The starting design is a 114-residue nanobody (VHH) against a DUF4258 domain-containing protein from Photobacterium. It has no well-defined seat on the target, so none of its contacts can yet be trusted. Nothing here is measured: every structure and every effect on binding is a model's prediction.

Target: MKIATTGGKLKTLLTQRSNLLFDLRHAKNRKEKDTTHRELGHVNNCISKLRSQPVVTEHAILRYLERVKGIDIIAIEREILNPKTIETINTHGIGPSKIPLSTVRGCRLVVDDKTVITVEVA

Starting binder: QVQLVESGGGLVQAEGSLRLSCLVSGDFFDVAILGWYRQAPGKQREFVARIFISGATDYADSVRGRFTISKDNSKKTLYLQMGSLQPEDTAVYYCRLNAERVYWGQGTQVTVSS

Structure prediction before any mutation:
Amino acid sequence: MKIATTGGKLKTLLTQRSNLLFDLRHAKNRKEKDTTHRELGHVNNCISKLRSQPVVTEHAILRYLERVKGIDIIAIEREILNPKTIETINTHGIGPSKIPLSTVRGCRLVVDDKTVITVEVA
Amino acid sequence: QVQLVESGGGLVQAEGSLRLSCLVSGDFFDVAILGWYRQAPGKQREFVARIFISGATDYADSVRGRFTISKDNSKKTLYLQMGSLQPEDTAVYYCRLNAERVYWGQGTQVTVSS
Repeated sequence: MKIATTGGKLKTLLTQRSNLLFDLRHAKNRKEKDTTHRELGHVNNCISKLRSQPVVTEHAILRYLERVKGIDIIAIEREILNPKTIETINTHGIGPSKIPLSTVRGCRLVVDDKTVITVEVA
Repeated sequence: QVQLVESGGGLVQAEGSLRLSCLVSGDFFDVAILGWYRQAPGKQREFVARIFISGATDYADSVRGRFTISKDNSKKTLYLQMGSLQPEDTAVYYCRLNAERVYWGQGTQVTVSS
């Protein structure tokens, strides 16, 4: 089922649109401006297509897991941000890194600064 | 989640050809800007080629006319066709996916012998 993926794609396209709008305002020549404008048009069309269909937000999915499936979201947060993970994050410098989650085989945390952005499973 | 797996690197003689592939796992292939970067020993990682969401392409001057970037949305695979290879093209080649954030592959070694 790809409902969560549809919401994620929309968020990604909105980010791409924001970046393209910045690029358009800062384009240094006609070639850059035309290229950026064409890409922006394509991205807007992709956004329009996704918005023509029902979507579920990440927040709604999280609440459904918590309230309907009975998943303890707070316990999961503590599993990810366990004392070892917190110590590792606090001793790392600035910049993106990948930290193994010792309690789950093949799982790594993608961390930028002090924020866990996502998880990866081998 | 997104995983990038490069393949197709190896040893090739000067003036030879090689095709790199990058298999993208996950559902963000069609909403991402994809590209190839390379890093020679002792040098900074440098841009090689990119393909935009629309399919438009852009190349570094050093490879324009010799390399061709392409993608296959059905296979979720990014390609780099490298022709007229020279020893200066020797590097580790990295697949890059730019979506809500930047993702990198592990790299594949390309070695061009004279």

Numbering runs sequentially along each chain, with no antibody scheme. All changes are to the binder, and each step modifies the template, meaning the best design so far.

## Step 1: D27R and D30Q

When D27R and D30Q are modeled together, the complex is destabilized. Both remove a negative charge from CDR1, and the arginine adds a positive one. Neither design settles reliably on the target, so contacts cannot explain the difference. The starting design remains the template.

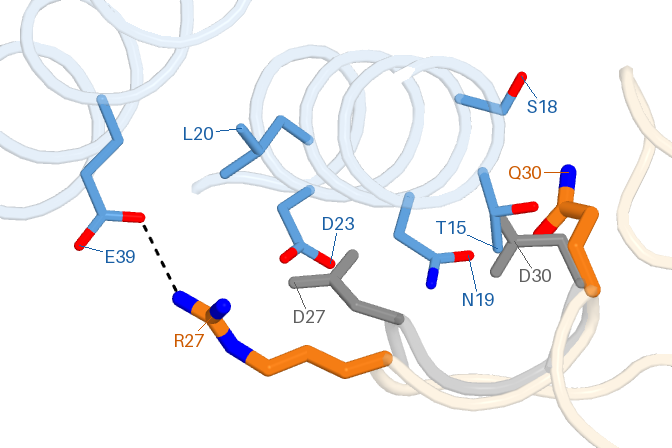
Overlay of D27R and D30Q near target T15, N19 and D23, with old side chains gray, new ones orange and target residues blue. Only one of the repeated predictions is pictured each time, with dashes for its possible hydrogen bonds; only those that persist from model to model count as bonds in the text.

## Step 2: F52Y and R101K

The binder is changed by F52Y and R101K, and predicted binding improves. A defined pose emerges, with Y52 in CDR2 resting against the target's helical residues T35 and E39. Tyrosine keeps the ring and adds a hydroxyl, which plausibly suits these polar neighbors. K101 in CDR3 makes no consistent contact, though the pairing leaves its share unknown. Both changes enter the template.

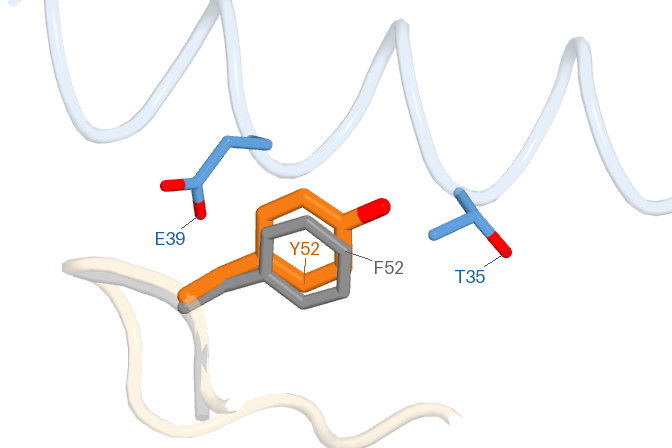
F52Y beside target T35 and E39.

## Step 3: Y52E

The Y52E variant's predicted affinity is far lower than the template's. The ring that lay against target T35 and E39 is gone, and the pose becomes uncertain. Glutamate offers less surface and would bring a negative charge close to E39, either of which could account for the loss. Y52 stays.

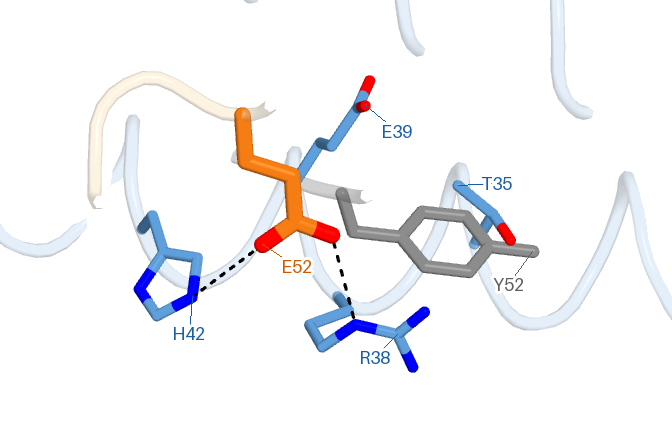
Y52E with target T35, R38, E39 and H42.

## Step 4: S54P

With S54P, the binder is expected to hold the target less well. S54 in CDR2 makes both a backbone and a side-chain hydrogen bond to target E39, and it leans on H42. Proline has neither an amide hydrogen nor a hydroxyl to donate, which probably explains why no clear pose survives. The serine is kept.

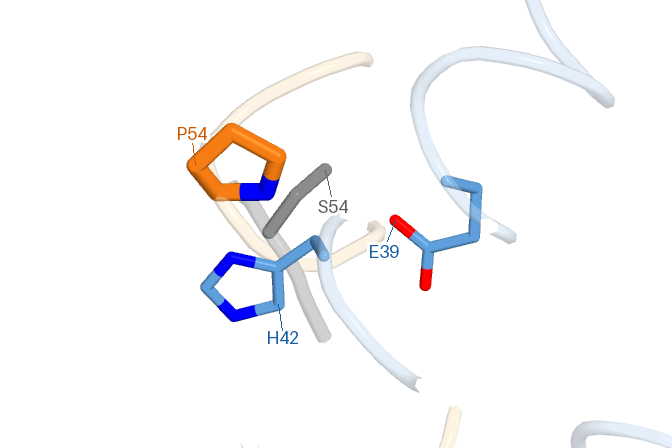
Overlay of S54P at target E39 and H42.

## Step 5: D27K and A32Q

With the template as the baseline, D27K and A32Q raise predicted affinity greatly. In CDR1, A32 only grazed target Q16, whereas the longer, polar Q32 hydrogen-bonds to it. Position 27 trades contact with target T5 for a glancing touch on M1.

The interface also shifts nearby. Binder V31 loses its backbone hydrogen bond to Q16, but I33 gains contact with target L20, and A99 in CDR3 forms a backbone hydrogen bond to target N19. Q32 is the more obvious contributor, although neither change is tested alone. Both are carried forward.

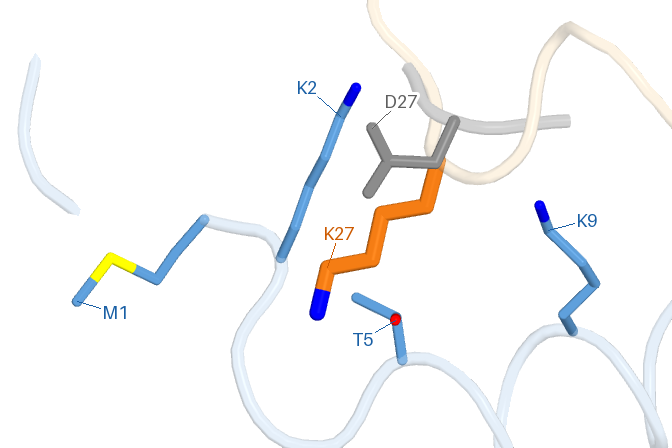
D27K with target M1, K2, T5 and K9.

## Step 6: F28D and S54T

For F28D with S54T, the computed verdict is strongly detrimental. F28 in CDR1 covers target T5, G8, K9 and T12, a surface that a small, charged aspartate would struggle to fill. Threonine keeps the hydroxyl at 54 but adds a methyl that may crowd E39 and H42. The binder loses its defined placement, either change could be responsible, and neither is kept.

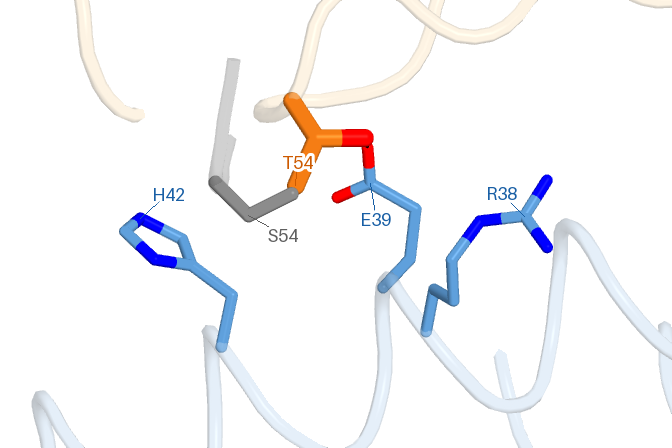
S54T beside target R38, E39 and H42.

## Step 7: D30S and I33S

Modeling D30S together with I33S sharply destabilizes the complex. In the template, D30 forms a salt bridge with target K9, and I33 lies against Q16 and L20. Serine supplies neither the charge for the first job nor the hydrophobic bulk for the second. The pose is no longer dependable, though the two losses cannot be weighed separately. The template stands.

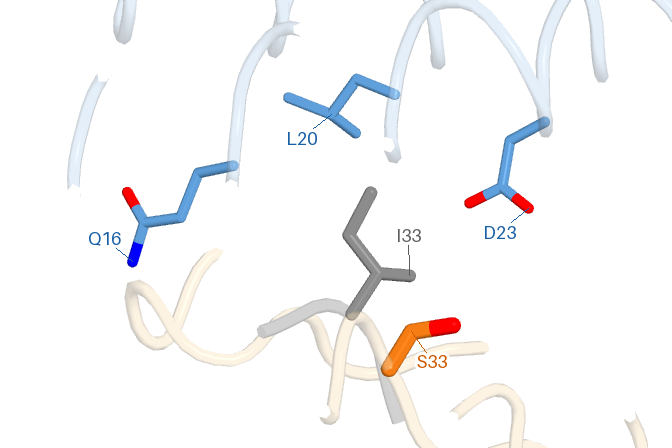
I33S with target Q16, L20 and D23.

## Step 8: S54Y

The change here is S54Y alone, and predicted binding is severely impaired. Tyrosine has a hydroxyl, but at the far end of a large ring, where it is unlikely to reproduce serine's short reach to target E39. The ring may also be too bulky beside H42. The variant finds no convincing seat and is dropped.

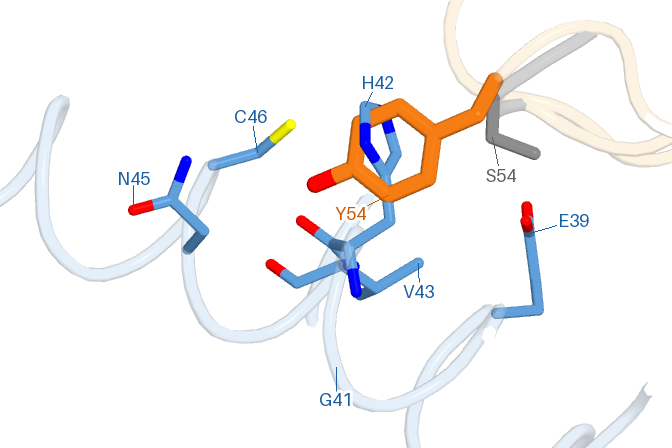
Overlay of S54Y among target E39, H42, N45 and C46.

## Step 9: S54N

The S54N variant, too, has a much lower predicted affinity than the template. Asparagine is fairly small and can donate hydrogen bonds, yet the pose that held S54 against target E39 and H42 is not recovered. Polarity alone seems insufficient here, and the size and geometry of serine probably matter. S54 remains.

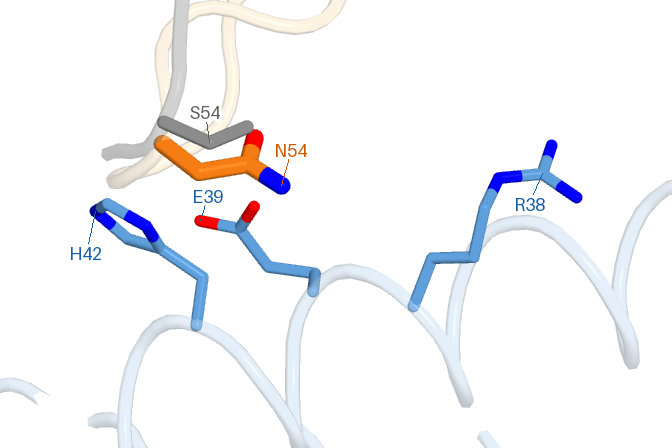
Overlay of S54N with target R38, E39 and H42.

## Step 10: F28D and Y52H

Combining F28D with Y52H gives a variant expected to bind far worse. This takes the phenyl ring off the target's T5 to T12 stretch and puts a smaller, more polar ring where tyrosine met T35 and E39. No reliable pose remains. F28D has only appeared in pairs, so its own cost and that of histidine are unresolved. Neither is adopted.

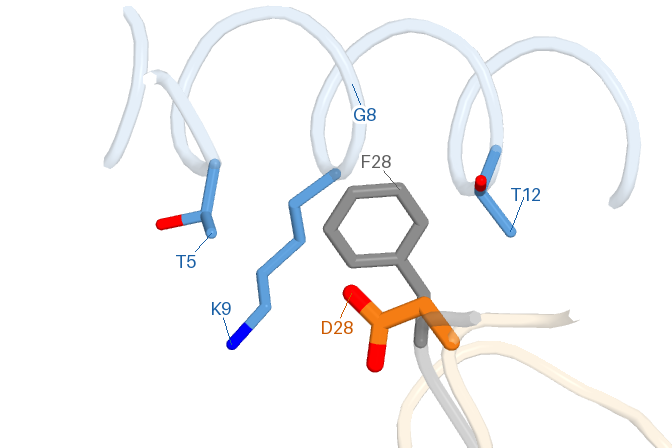
Overlay of F28D at target T5, G8, K9 and T12.

## Step 11: I53M and A99G

Relative to the template, I53M and A99G lower predicted affinity. Here the binder stays seated. I53 in CDR2 touches target Q16 and H42 and makes a backbone hydrogen bond to E39. M53 keeps H42 and reaches L13, V43 and C46, but gives up Q16 and that bond, while binder V31 loses contact with target K9.

G99 retains the backbone bond to target N19, though glycine may loosen CDR3. The new hydrophobic contacts apparently do not repay what the pair costs, and the template is unchanged.

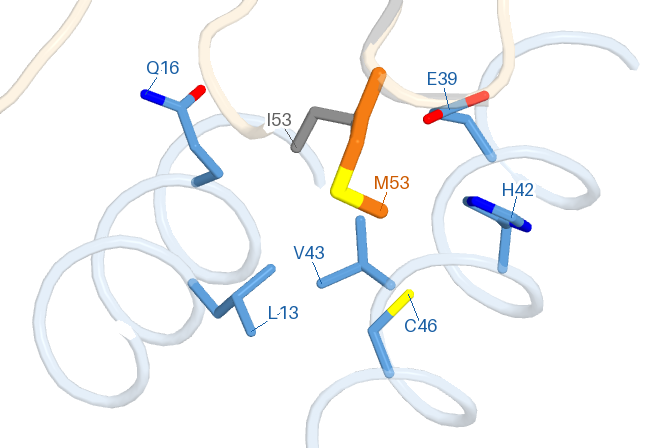
I53M among target L13, Q16, E39, H42, V43 and C46.

## Step 12: Q32I and S54D

Q32I with S54D is computed to be highly unfavorable. Isoleucine cannot make the side-chain hydrogen bond of Q32 to target Q16, and aspartate would face E39 with a like charge where serine offered a donor. Both are plausible reasons for the pose becoming ill-defined, and both changes are discarded.

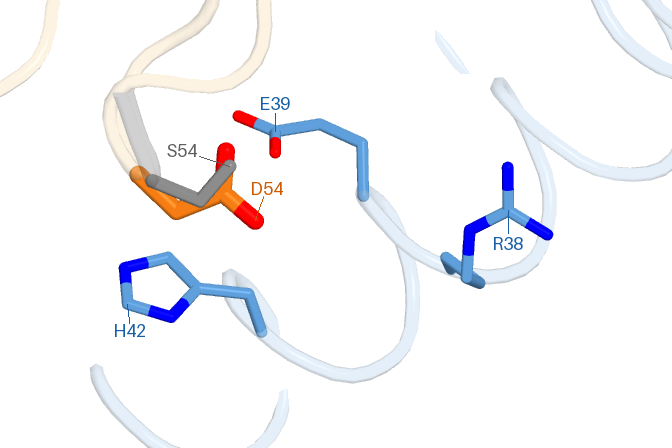
Overlay of S54D beside target R38, E39 and H42.

## Step 13: F28W

When F28W is modeled, the complex is essentially unaffected. Tryptophan covers the same target residues as phenylalanine: T5, G8, K9 and T12. Glycine's lack of a side chain probably leaves room on this helix for a flat ring of either size. With no clear gain, the template keeps F28.

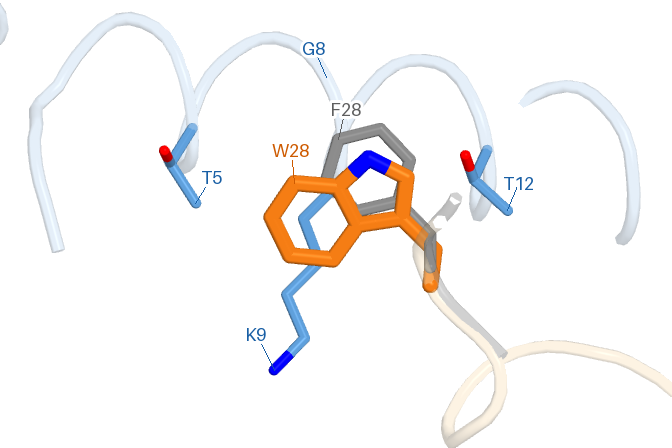
F28W against target T5, G8, K9 and T12.

## Step 14: Q32A and Y52F

Q32A and Y52F restore two starting residues, and predicted binding falls steeply. The first removes the hydrogen bond to target Q16, and the second strips the hydroxyl from the ring beside T35 and E39. The placement is uncertain again, although K27 and K101 are still present. Those lysines are therefore not enough by themselves, and Q32 and Y52 stay.

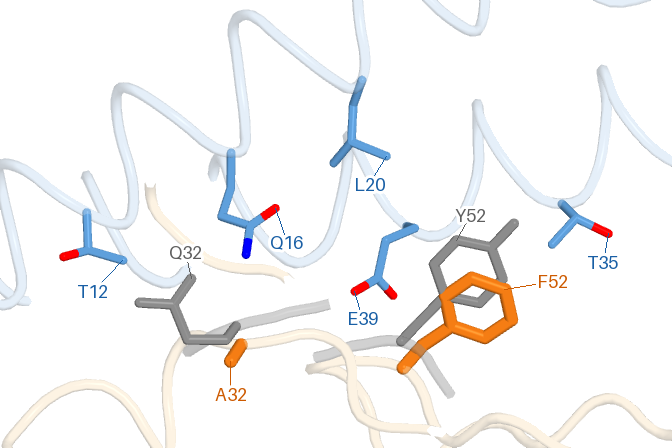
Q32A and Y52F with target T12, Q16, L20, T35 and E39.

## Step 15: F28I and E100H

With F28I and E100H, predicted affinity is far below the template's, and no firm pose is found. Isoleucine is hydrophobic but lacks the flat face that phenylalanine and tryptophan lay over target G8, K9 and T12. E100 in CDR3 only brushes target T15, which makes position 28 the likelier cause, though the lost charge could matter too. Neither change is retained.

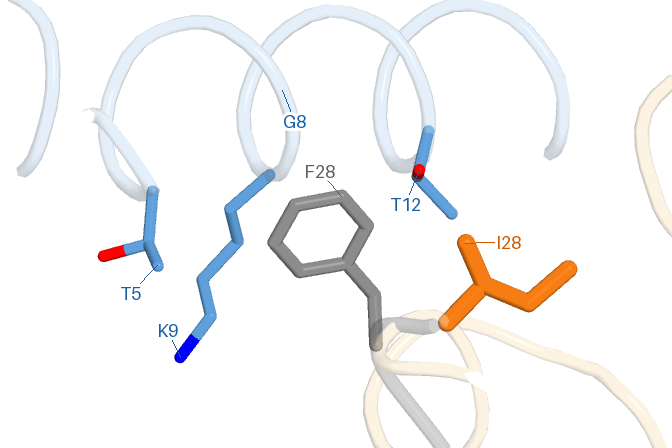
Overlay of F28I at target T5, G8, K9 and T12.

## Step 16: V31I and S54N

The variant carrying V31I and S54N is expected to bind much more weakly. V31 in CDR1 nestles against target K9, T12 and L13, while S54 bonds to E39, and the variant has no trustworthy pose. S54N alone already does comparable damage, so we learn little about whether position 31 can take an extra carbon. The template holds.

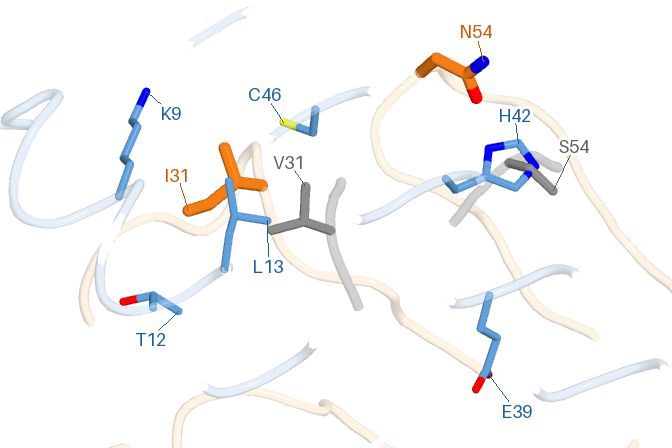
V31I and S54N with target K9, T12, L13, E39, H42 and C46.

## Step 17: G26D

Against the template, G26D raises predicted affinity. Neither glycine nor aspartate at this CDR1 position makes lasting contact with the target, so direct interactions do not explain the gain. Binder Q32 does pick up contact with target T12, which may mean that a less flexible residue at 26 adjusts the loop. The change is kept.

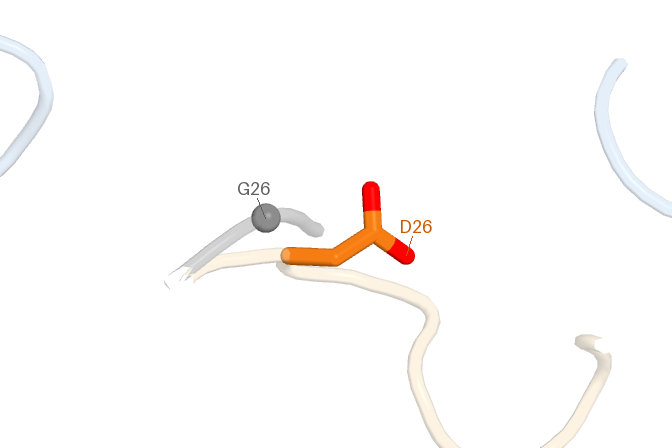
Overlay of G26D, with no target residue close enough to be drawn.

## What this target wants

The best design carries G26D, D27K, A32Q, F52Y and R101K. It is predicted to bind far better than the start, with moderate confidence in its interface.

Final binder: QVQLVESGGGLVQAEGSLRLSCLVSDKFFDVQILGWYRQAPGKQREFVARIYISGATDYADSVRGRFTISKDNSKKTLYLQMGSLQPEDTAVYYCRLNAEKVYWGQGTQVTVSS

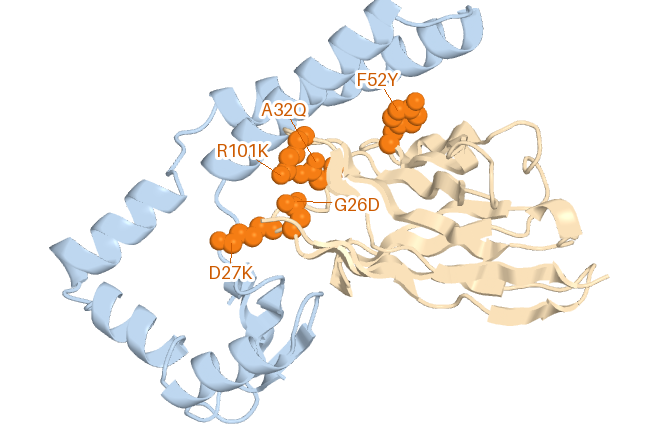
The final complex, with the target pale blue, the binder pale orange and side chains that differ from the start as orange spheres.

The predictions favor a binder that spans two helical stretches of the target. Along G8 to L20, CDR1 does best with an aromatic ring at 28, either phenylalanine or tryptophan, and with Q32 hydrogen-bonding to Q16. D30 supplies an acid for K9, and V31 and I33 supply hydrophobic contact, though these three were changed only in pairs. CDR3 adds backbone hydrogen bonds, from N98 to target Q16 and N19 and from A99 to N19.

Along T35 to H42, the favored CDR2 has tyrosine at 52, isoleucine at 53 and serine at 54, all converging on target E39. Serine looks especially hard to replace, since proline, tyrosine and asparagine each weaken predicted binding on their own.

Away from the interface, aspartate is favored over glycine at 26. Framework R64 sits close to target K31, a possible repulsion that remains untested. Above all, the predictions argue against acids facing E39, anything larger than serine at 54, and trading established hydrogen bonds for extra hydrophobic contact.